Q: The target is a DUF5071 domain-containing protein from Bacillales: MIKKMDRAQVLPLLPSLLEWIQDMNWPVARGVLELLLTFPEEIVPHVQNVLTLSDDDSWKYFILNHLVNYLPLESRMQFKEYLTRVAEAPTESELYEELNEIAKEILDTI

The starting binder is a nanobody, numbered sequentially along its chain: QVQLVESGGGLVQAGGSLRLSCAASGITFDYYGMAWYRQDPGKQRALVARIRQDGRTYYDDSVKGRFTISRDNAKNTVHLQMNSLKPEDTAVYYCNARDIWTRVRYWGQGTQVTVSS

Backbone model:
Amino acid sequence: MIKKMDRAQVLPLLPSLLEWIQDMNWPVARGVLELLLTFPEEIVPHVQNVLTLSDDDSWKYFILNHLVNYLPLESRMQFKEYLTRVAEAPTESELYEELNEIAKEILDTI
Amino acid sequence: QVQLVESGGGLVQAGGSLRLSCAASGITFDYYGMAWYRQDPGKQRALVARIRQDGRTYYDDSVKGRFTISRDNAKNTVHLQMNSLKPEDTAVYYCNARDIWTRVRYWGQGTQVTVSS
């Protein structure tokens, strides 16, 4: 159970919280996602690291669909280059995980 | 047991309209994103339109302004209103449901839409 924490206490935990949702089932992950959405600027570089460094395309879909999709415009725009590449030139794994589809959906909102 | 049953396909003249329907059973509609895909002759299945559980919609560029997706959560149905149809819209149209958390997905059997010139 995550109690309401001070922002300064949560800020250093952002990369860990993002990584924890990779293995959570959906009821628990919802609360963590709601918390992450209250850090719309600060979460961006951590999401960029996952998108660039991870080979877990299922996790990337989850992050795009449930987190990036709900970030403010200024934050969503910082993913435009990545989203454009996935939409236009997906790998086989990205096609299987439907990353090209979610990328197009997010781009439509930018 | 989850079932998606499409209806409303058929033969129509270019410029005409069709309304596709998809009746879903065995799912709690509020937890699913719903979509229509189509499979053009000789191509892979492609997303046409999606409506999220929160009501936000997405349309492929080829159908924007002509097609409208809608959902009725009380009746567990999703619809695709297809206006100003073109021969290029000829395809088998598939209803799709996807759990927003587990990503489990279900497909209907498809309904043929044929647009003649």

A: Every structure and binding outcome here comes from computation, not experiment.

Q: Does mutating the binder's Tyr58 to Trp improve binding?

A: No, it is predicted to bind worse. Tyr58, in CDR2, lies against the target's Lys104, Glu105 and Asp108. With Trp, no reliable pose emerges, perhaps because the double ring is too bulky for this helix surface.

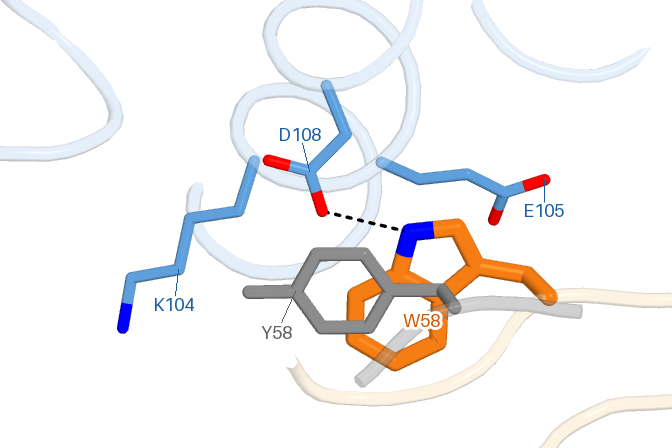
Tyr58 to Trp beside target Lys104, Glu105 and Asp108, with the old side chain gray, the new orange and the target blue. The close-ups each come from a single predicted structure, whose polar contacts are dashed; the text counts only contacts that most of the models share.

Q: Is a variant with Arg52 to Val, Arg56 to Ala, Trp101 to Lys and Arg103 to Ile an improvement?

A: No, it is predicted to be a large step backward, with no dependable pose. In CDR2, it removes hydrogen bonds to the target's Asn65, Asn69 and Tyr70 and a salt bridge to Glu105. In CDR3, it removes packing around target Trp26 and Phe62 and a salt bridge to Glu97. No single loss can be blamed.

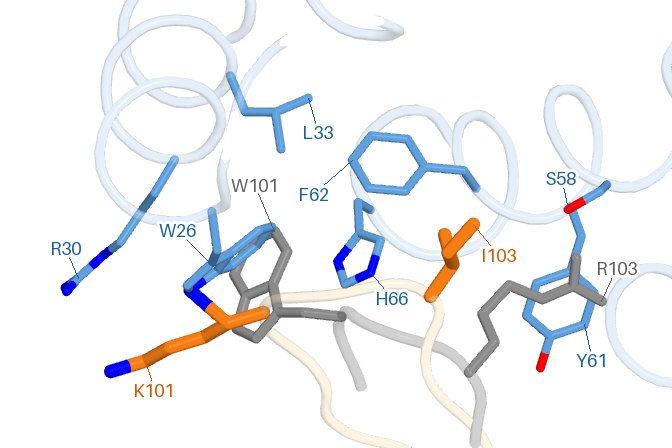
Trp101 to Lys and Arg103 to Ile near target Trp26, Tyr61 and Phe62.

Q: How would Arg52 to Tyr fare?

A: Likely better, and this variant becomes the template, the best design so far. Arg52 bonds to the target's Asn65, Tyr70 and Glu105, whereas Tyr hydrogen-bonds to Asn69 and Glu105. Binder Arg98 also gains contact with target Tyr61, so the benefit may lie partly elsewhere.

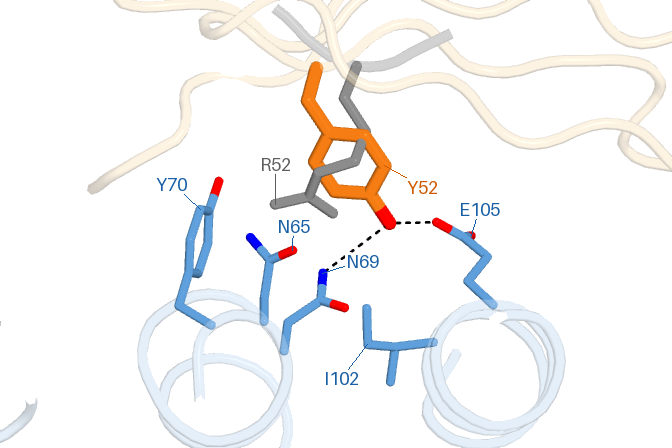
Arg52 to Tyr among target Asn65, Asn69, Tyr70 and Glu105.

Q: Which way does binding move with Tyr52 to Arg, Arg98 to Lys and Arg105 to Ser?

A: Neither way appreciably, in the prediction. Arg52 regains its old bonds. In CDR3, Lys98 keeps the salt bridge to the target's Glu98 but loses Tyr61, and Ser105 gives up a second bridge to Glu98. Gains and losses may cancel.

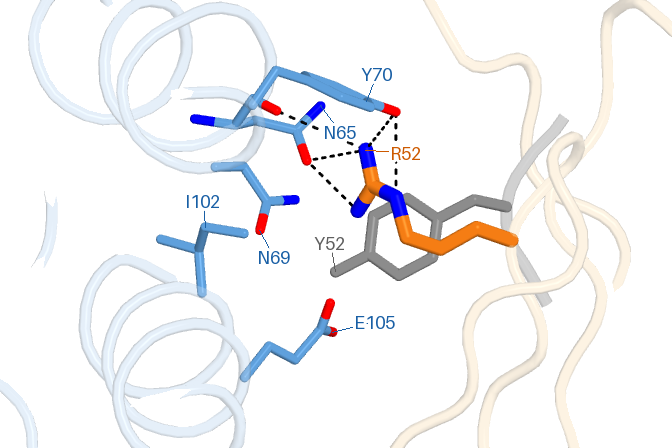
Tyr52 to Arg near target Asn65, Tyr70 and Glu105.

Q: What happens with Arg56 to Lys?

A: Predicted binding deteriorates. Arg56 only grazes the target's Asn69 and Tyr70, while Lys rests on Tyr70. Binder Tyr58 gains hydrogen bonds, but framework Lys64 loses its salt bridge to target Asp108, which may be the cost.

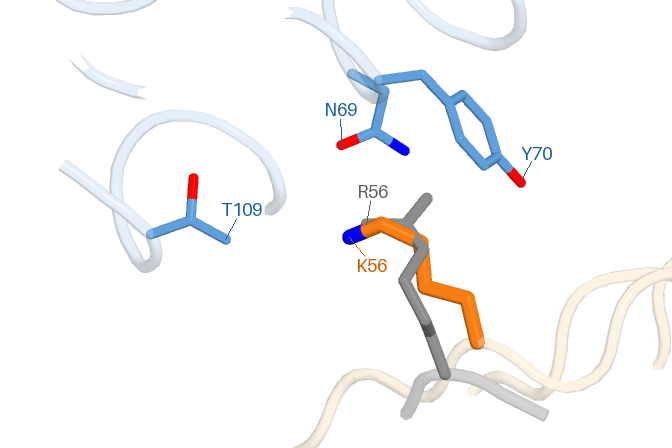
Arg56 to Lys beside target Asn69 and Tyr70.

Q: What does Trp101 to Tyr do to affinity?

A: Computed affinity decreases. Trp101 covers the target's Ile21, Asn25, Trp26, Ala29 and Phe62. Tyr adds a hydrogen bond to the Met24 backbone but loses Ile21 and Ala29, suggesting that this largely hydrophobic patch prefers the broader ring.

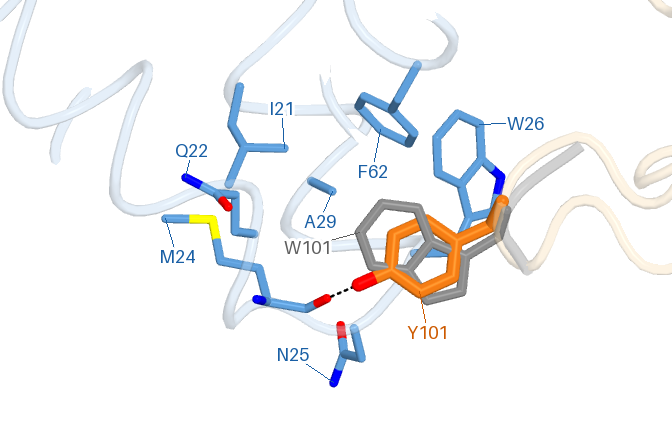
Trp101 to Tyr among target Ile21, Met24, Trp26, Ala29 and Phe62.

Q: Does Arg98 to Tyr help?

A: No, predicted binding is far worse, and no convincing pose remains. Arg98 hydrogen-bonds to the target's Tyr61 and pairs with Glu98. A neutral ring cannot form that salt bridge, so positive charge probably matters here.

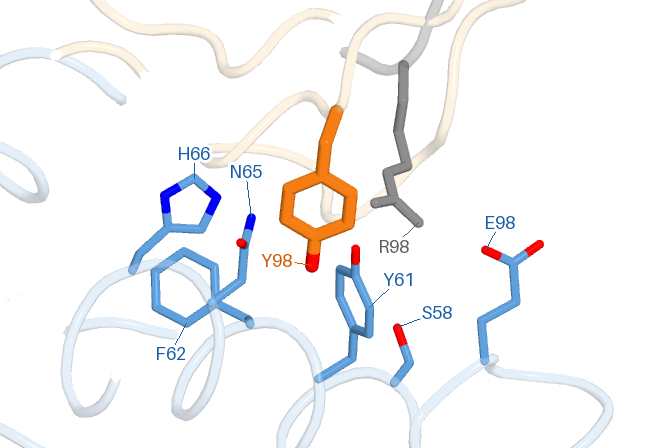
Arg98 to Tyr near target Tyr61 and Glu98.

Q: Do Arg50 to Thr, Arg56 to Thr and Ile100 to Asn improve on the template?

A: No, they are a large predicted setback, leaving the pose uncertain. Arg50, in CDR2, bridges the target's Glu101 and Glu105, which short, neutral Thr cannot do. Asn puts a polar group where Ile100 meets target Trp26 and His66. Either could matter more than the lightly engaged Arg56.

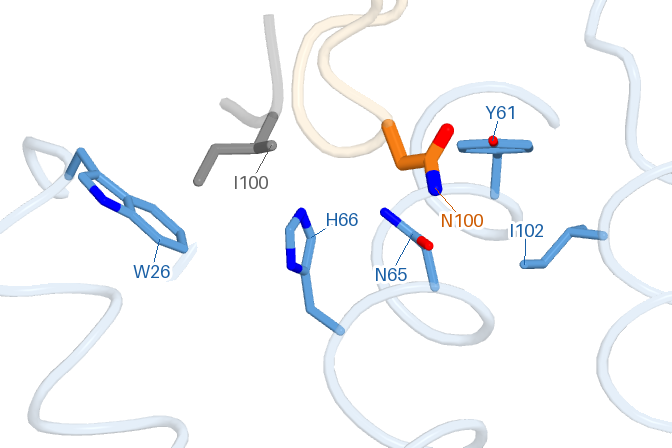
Ile100 to Asn near target Trp26 and His66, laid onto the template's pose.

Q: How would Arg56 to Lys, Tyr58 to Phe and Arg98 to Lys fare together?

A: Likely better, and all three enter the template. Lys56 rests on the target's Tyr70, Phe58 keeps the packing on Glu105 and Asp108, and Lys98 holds both Tyr61 and Glu98. Such similar contacts do not explain the gain, especially as Lys56 alone is unfavorable.

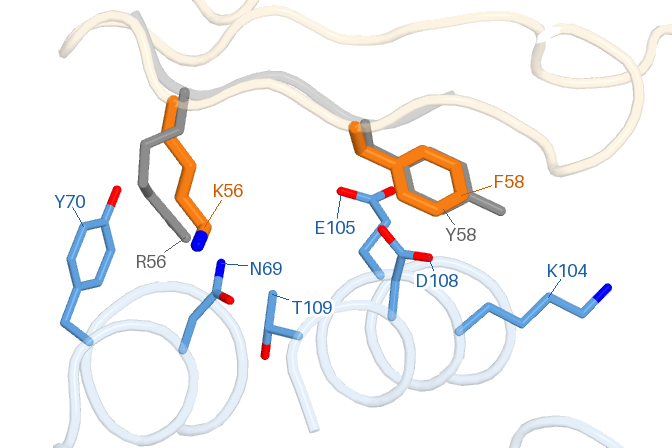
Tyr58 to Phe and Arg56 to Lys near target Tyr70, Glu105 and Asp108.

Q: Which way does Thr102 to Leu move binding?

A: Sharply downward, by prediction. Thr102, in CDR3, has no lasting target contact. Leu reaches the target's Tyr61, but binder Lys98 loses its hydrogen bond there and Trp101 loses target Trp26 and Ala29. In this template, the added bulk seems to disturb its neighbors.

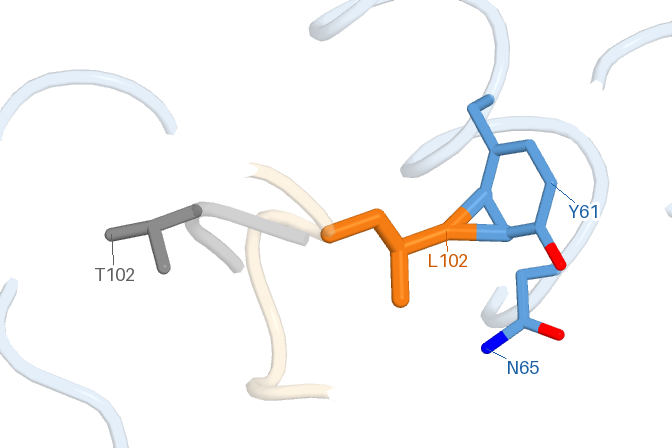
Thr102 to Leu near target Tyr61 and Asn65, with the old binder laid onto the new pose.

Q: What happens with Phe29 to Met, Lys56 to Arg, Phe58 to Tyr and Arg105 to Ser?

A: Predicted binding stays level. Position 29, in CDR1, remains off the interface, Arg56 hydrogen-bonds to the target's Asn69, and Tyr58 packs as Phe does. Ser105 drops the bridge to target Glu98, but binder Arg103 picks one up, possibly compensating.

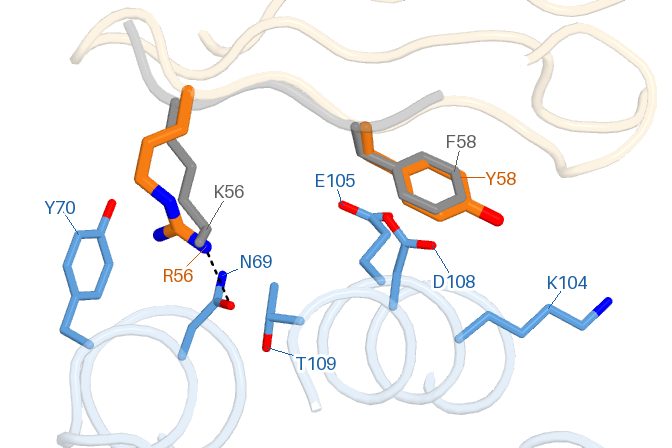
Phe58 to Tyr and Lys56 to Arg near target Asn69, Glu105 and Asp108.

Q: How does Phe58 to Ile affect affinity?

A: Modelled affinity falls steeply, with no trustworthy pose. Phe lies on the target's Glu105 and Asp108. Ile is also hydrophobic but branched, so a flat ring of the right size appears to matter.

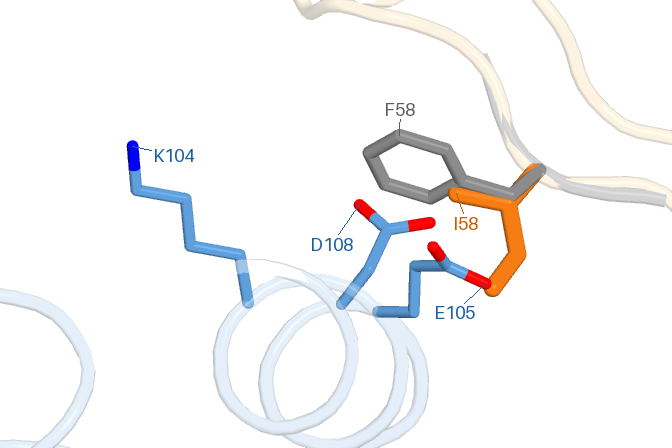
Phe58 to Ile near target Glu105 and Asp108, laid onto the template's pose.

Q: Does Tyr31 to Phe strengthen binding?

A: No, predicted binding stays about the same. This CDR1 residue loses its contact with the target's Trp26, which apparently contributes little.

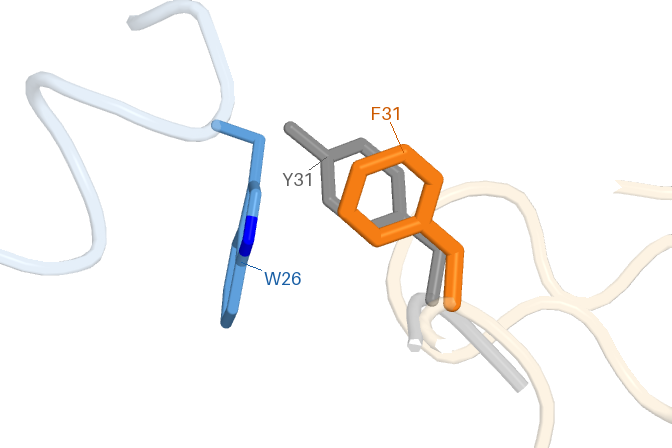
Tyr31 to Phe beside target Trp26.

Q: Are Tyr52 to Arg, Phe58 to Tyr, Asp99 to His and Ile100 to Thr an improvement?

A: No, a predicted step backward. Arg52 recovers its earlier bonds and Tyr58 packs as before. His99 newly touches the target's Trp26, and Thr100 keeps the backbone hydrogen bond to His66. Framework Tyr37 loses its hydrogen bond to target Glu101, but the cause remains unclear.

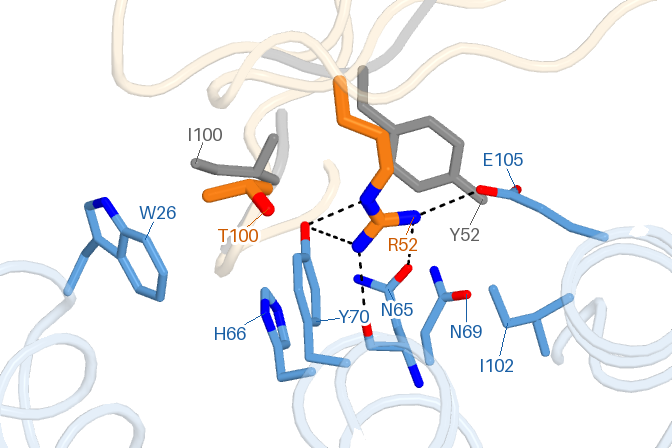
Tyr52 to Arg and Ile100 to Thr near target Trp26, His66, Tyr70 and Glu105.

Q: How would Tyr52 to Trp, Ile100 to Leu, Trp101 to Leu and Arg103 to Phe fare?

A: Likely far worse, with no settled pose. The variant removes the hydroxyl that bonds to the target's Asn69 and Glu105, reshapes the residues against Trp26, and drops the charge facing Glu97. Shrinking Trp101 plausibly contributes, since Tyr there is also unfavorable.

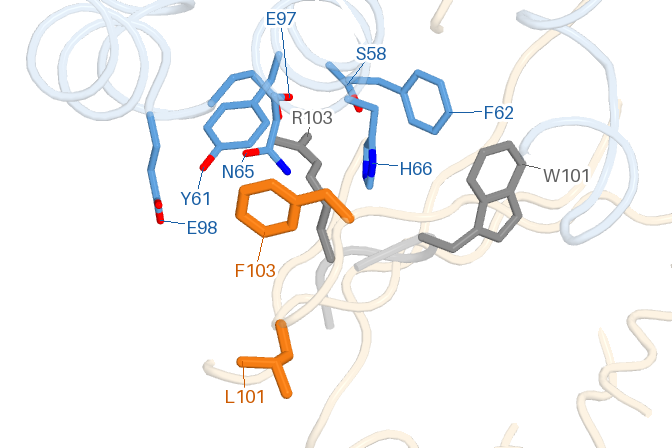
Arg103 to Phe and Trp101 to Leu near target Tyr61, Phe62 and Glu97.

Q: Which way does binding go with Tyr52 to Arg, Phe58 to Leu, Arg103 to Met and Arg105 to His?

A: Steeply downward, in the model, and the binder docks differently. Arg52 and Leu58 move from the target's Glu105 region to Tyr96. Met103 and His105 touch target Tyr61 and Phe62 without the former salt bridges to Glu97 and Glu98. Losing the ring and those charges may unseat the original pose.

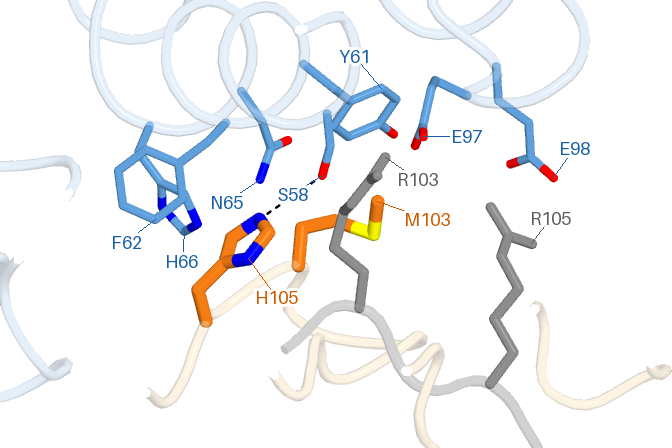
Arg103 to Met and Arg105 to His near target Tyr61, Phe62, Glu97 and Glu98.

Q: What happens with Tyr31 to Phe, Ile100 to Val, Thr102 to Leu and Arg105 to Lys?

A: Predicted binding improves greatly, and all four join the template. Val100 keeps the contacts with the target's Trp26 and His66, Lys105 keeps the Glu98 bridge, and Leu102 lies against Tyr61 and Asn65. Phe31 loses Trp26, and binder Arg103 releases target Tyr61 and Glu97. Leu102 alone is strongly unfavorable, so the smaller Val100 may make room for it, though no variant isolates that pairing.

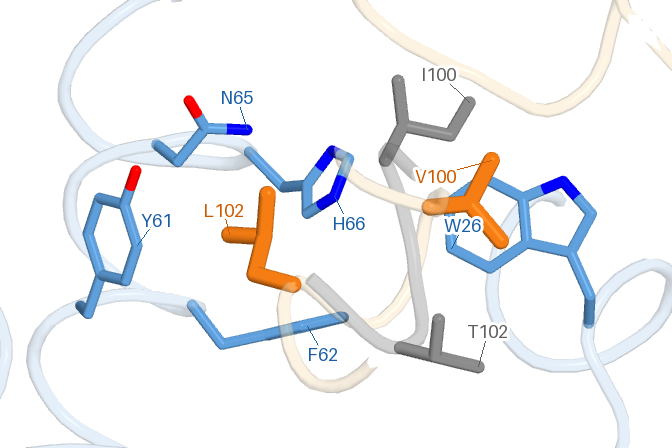
Ile100 to Val and Thr102 to Leu near target Trp26, Tyr61, Asn65 and His66.

Q: What do Arg50 to Trp, Tyr52 to Ser, Lys56 to Asn and Phe58 to Ser do to affinity?

A: Computed affinity drops sharply, and no credible pose is found. CDR2 loses the charge that pairs with the target's Glu101 and Glu105, the lysine on Tyr70, and both rings at Glu105. Together, these losses probably strip away its grip.

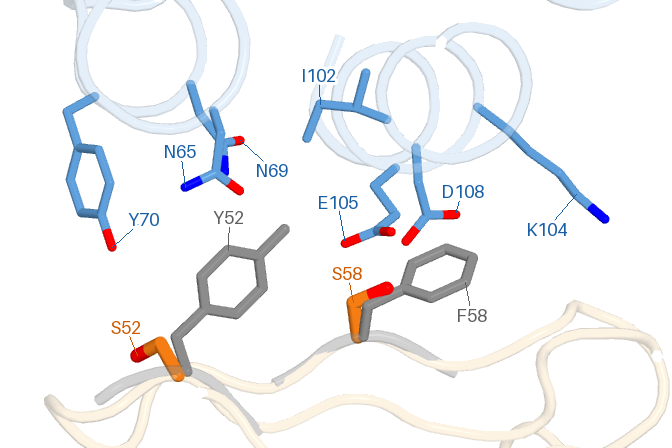
Tyr52 to Ser and Phe58 to Ser near target Asn69, Glu105 and Asp108, laid onto the template's pose.

Q: Which design is best overall?

A: The template carrying Phe31, Tyr52, Lys56, Phe58, Lys98, Val100, Leu102 and Lys105 is predicted to bind far better than the start, with a confidently modelled interface. Its sequence is: QVQLVESGGGLVQAGGSLRLSCAASGITFDFYGMAWYRQDPGKQRALVARIYQDGKTFYDDSVKGRFTISRDNAKNTVHLQMNSLKPEDTAVYYCNAKDVWLRVKYWGQGTQVTVSS

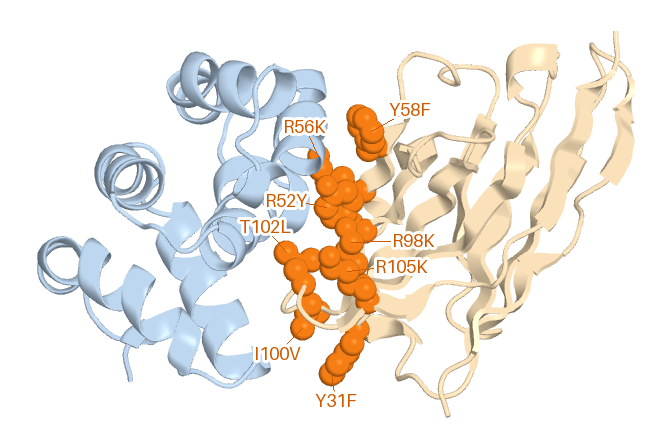
The final complex, with the target pale blue, the binder pale orange and side chains that differ from the start as orange spheres.

Q: What does this target want from a binder?

A: The predictions favor positive charges facing its acidic residues: binder Arg50 at Glu101 and Glu105, Lys64 at Asp108, and Lys or Arg at position 98 for Glu98. Binder Tyr37 adds a hydrogen bond to target Glu101, while the charge at position 105 looks more negotiable. In CDR2, they favor Tyr52 bonding to target Asn69 and Glu105, and Phe or Tyr at position 58. In CDR3, they favor Trp101 on the patch around target Trp26 and Phe62, with Val100 and Leu102 alongside.

They disfavor Trp or Ile at binder position 58, Tyr at 98 or 101, and stripping several charged or aromatic contacts at once. Lys56 and Leu102 are favored only in combination with other mutations, so neither should be added alone.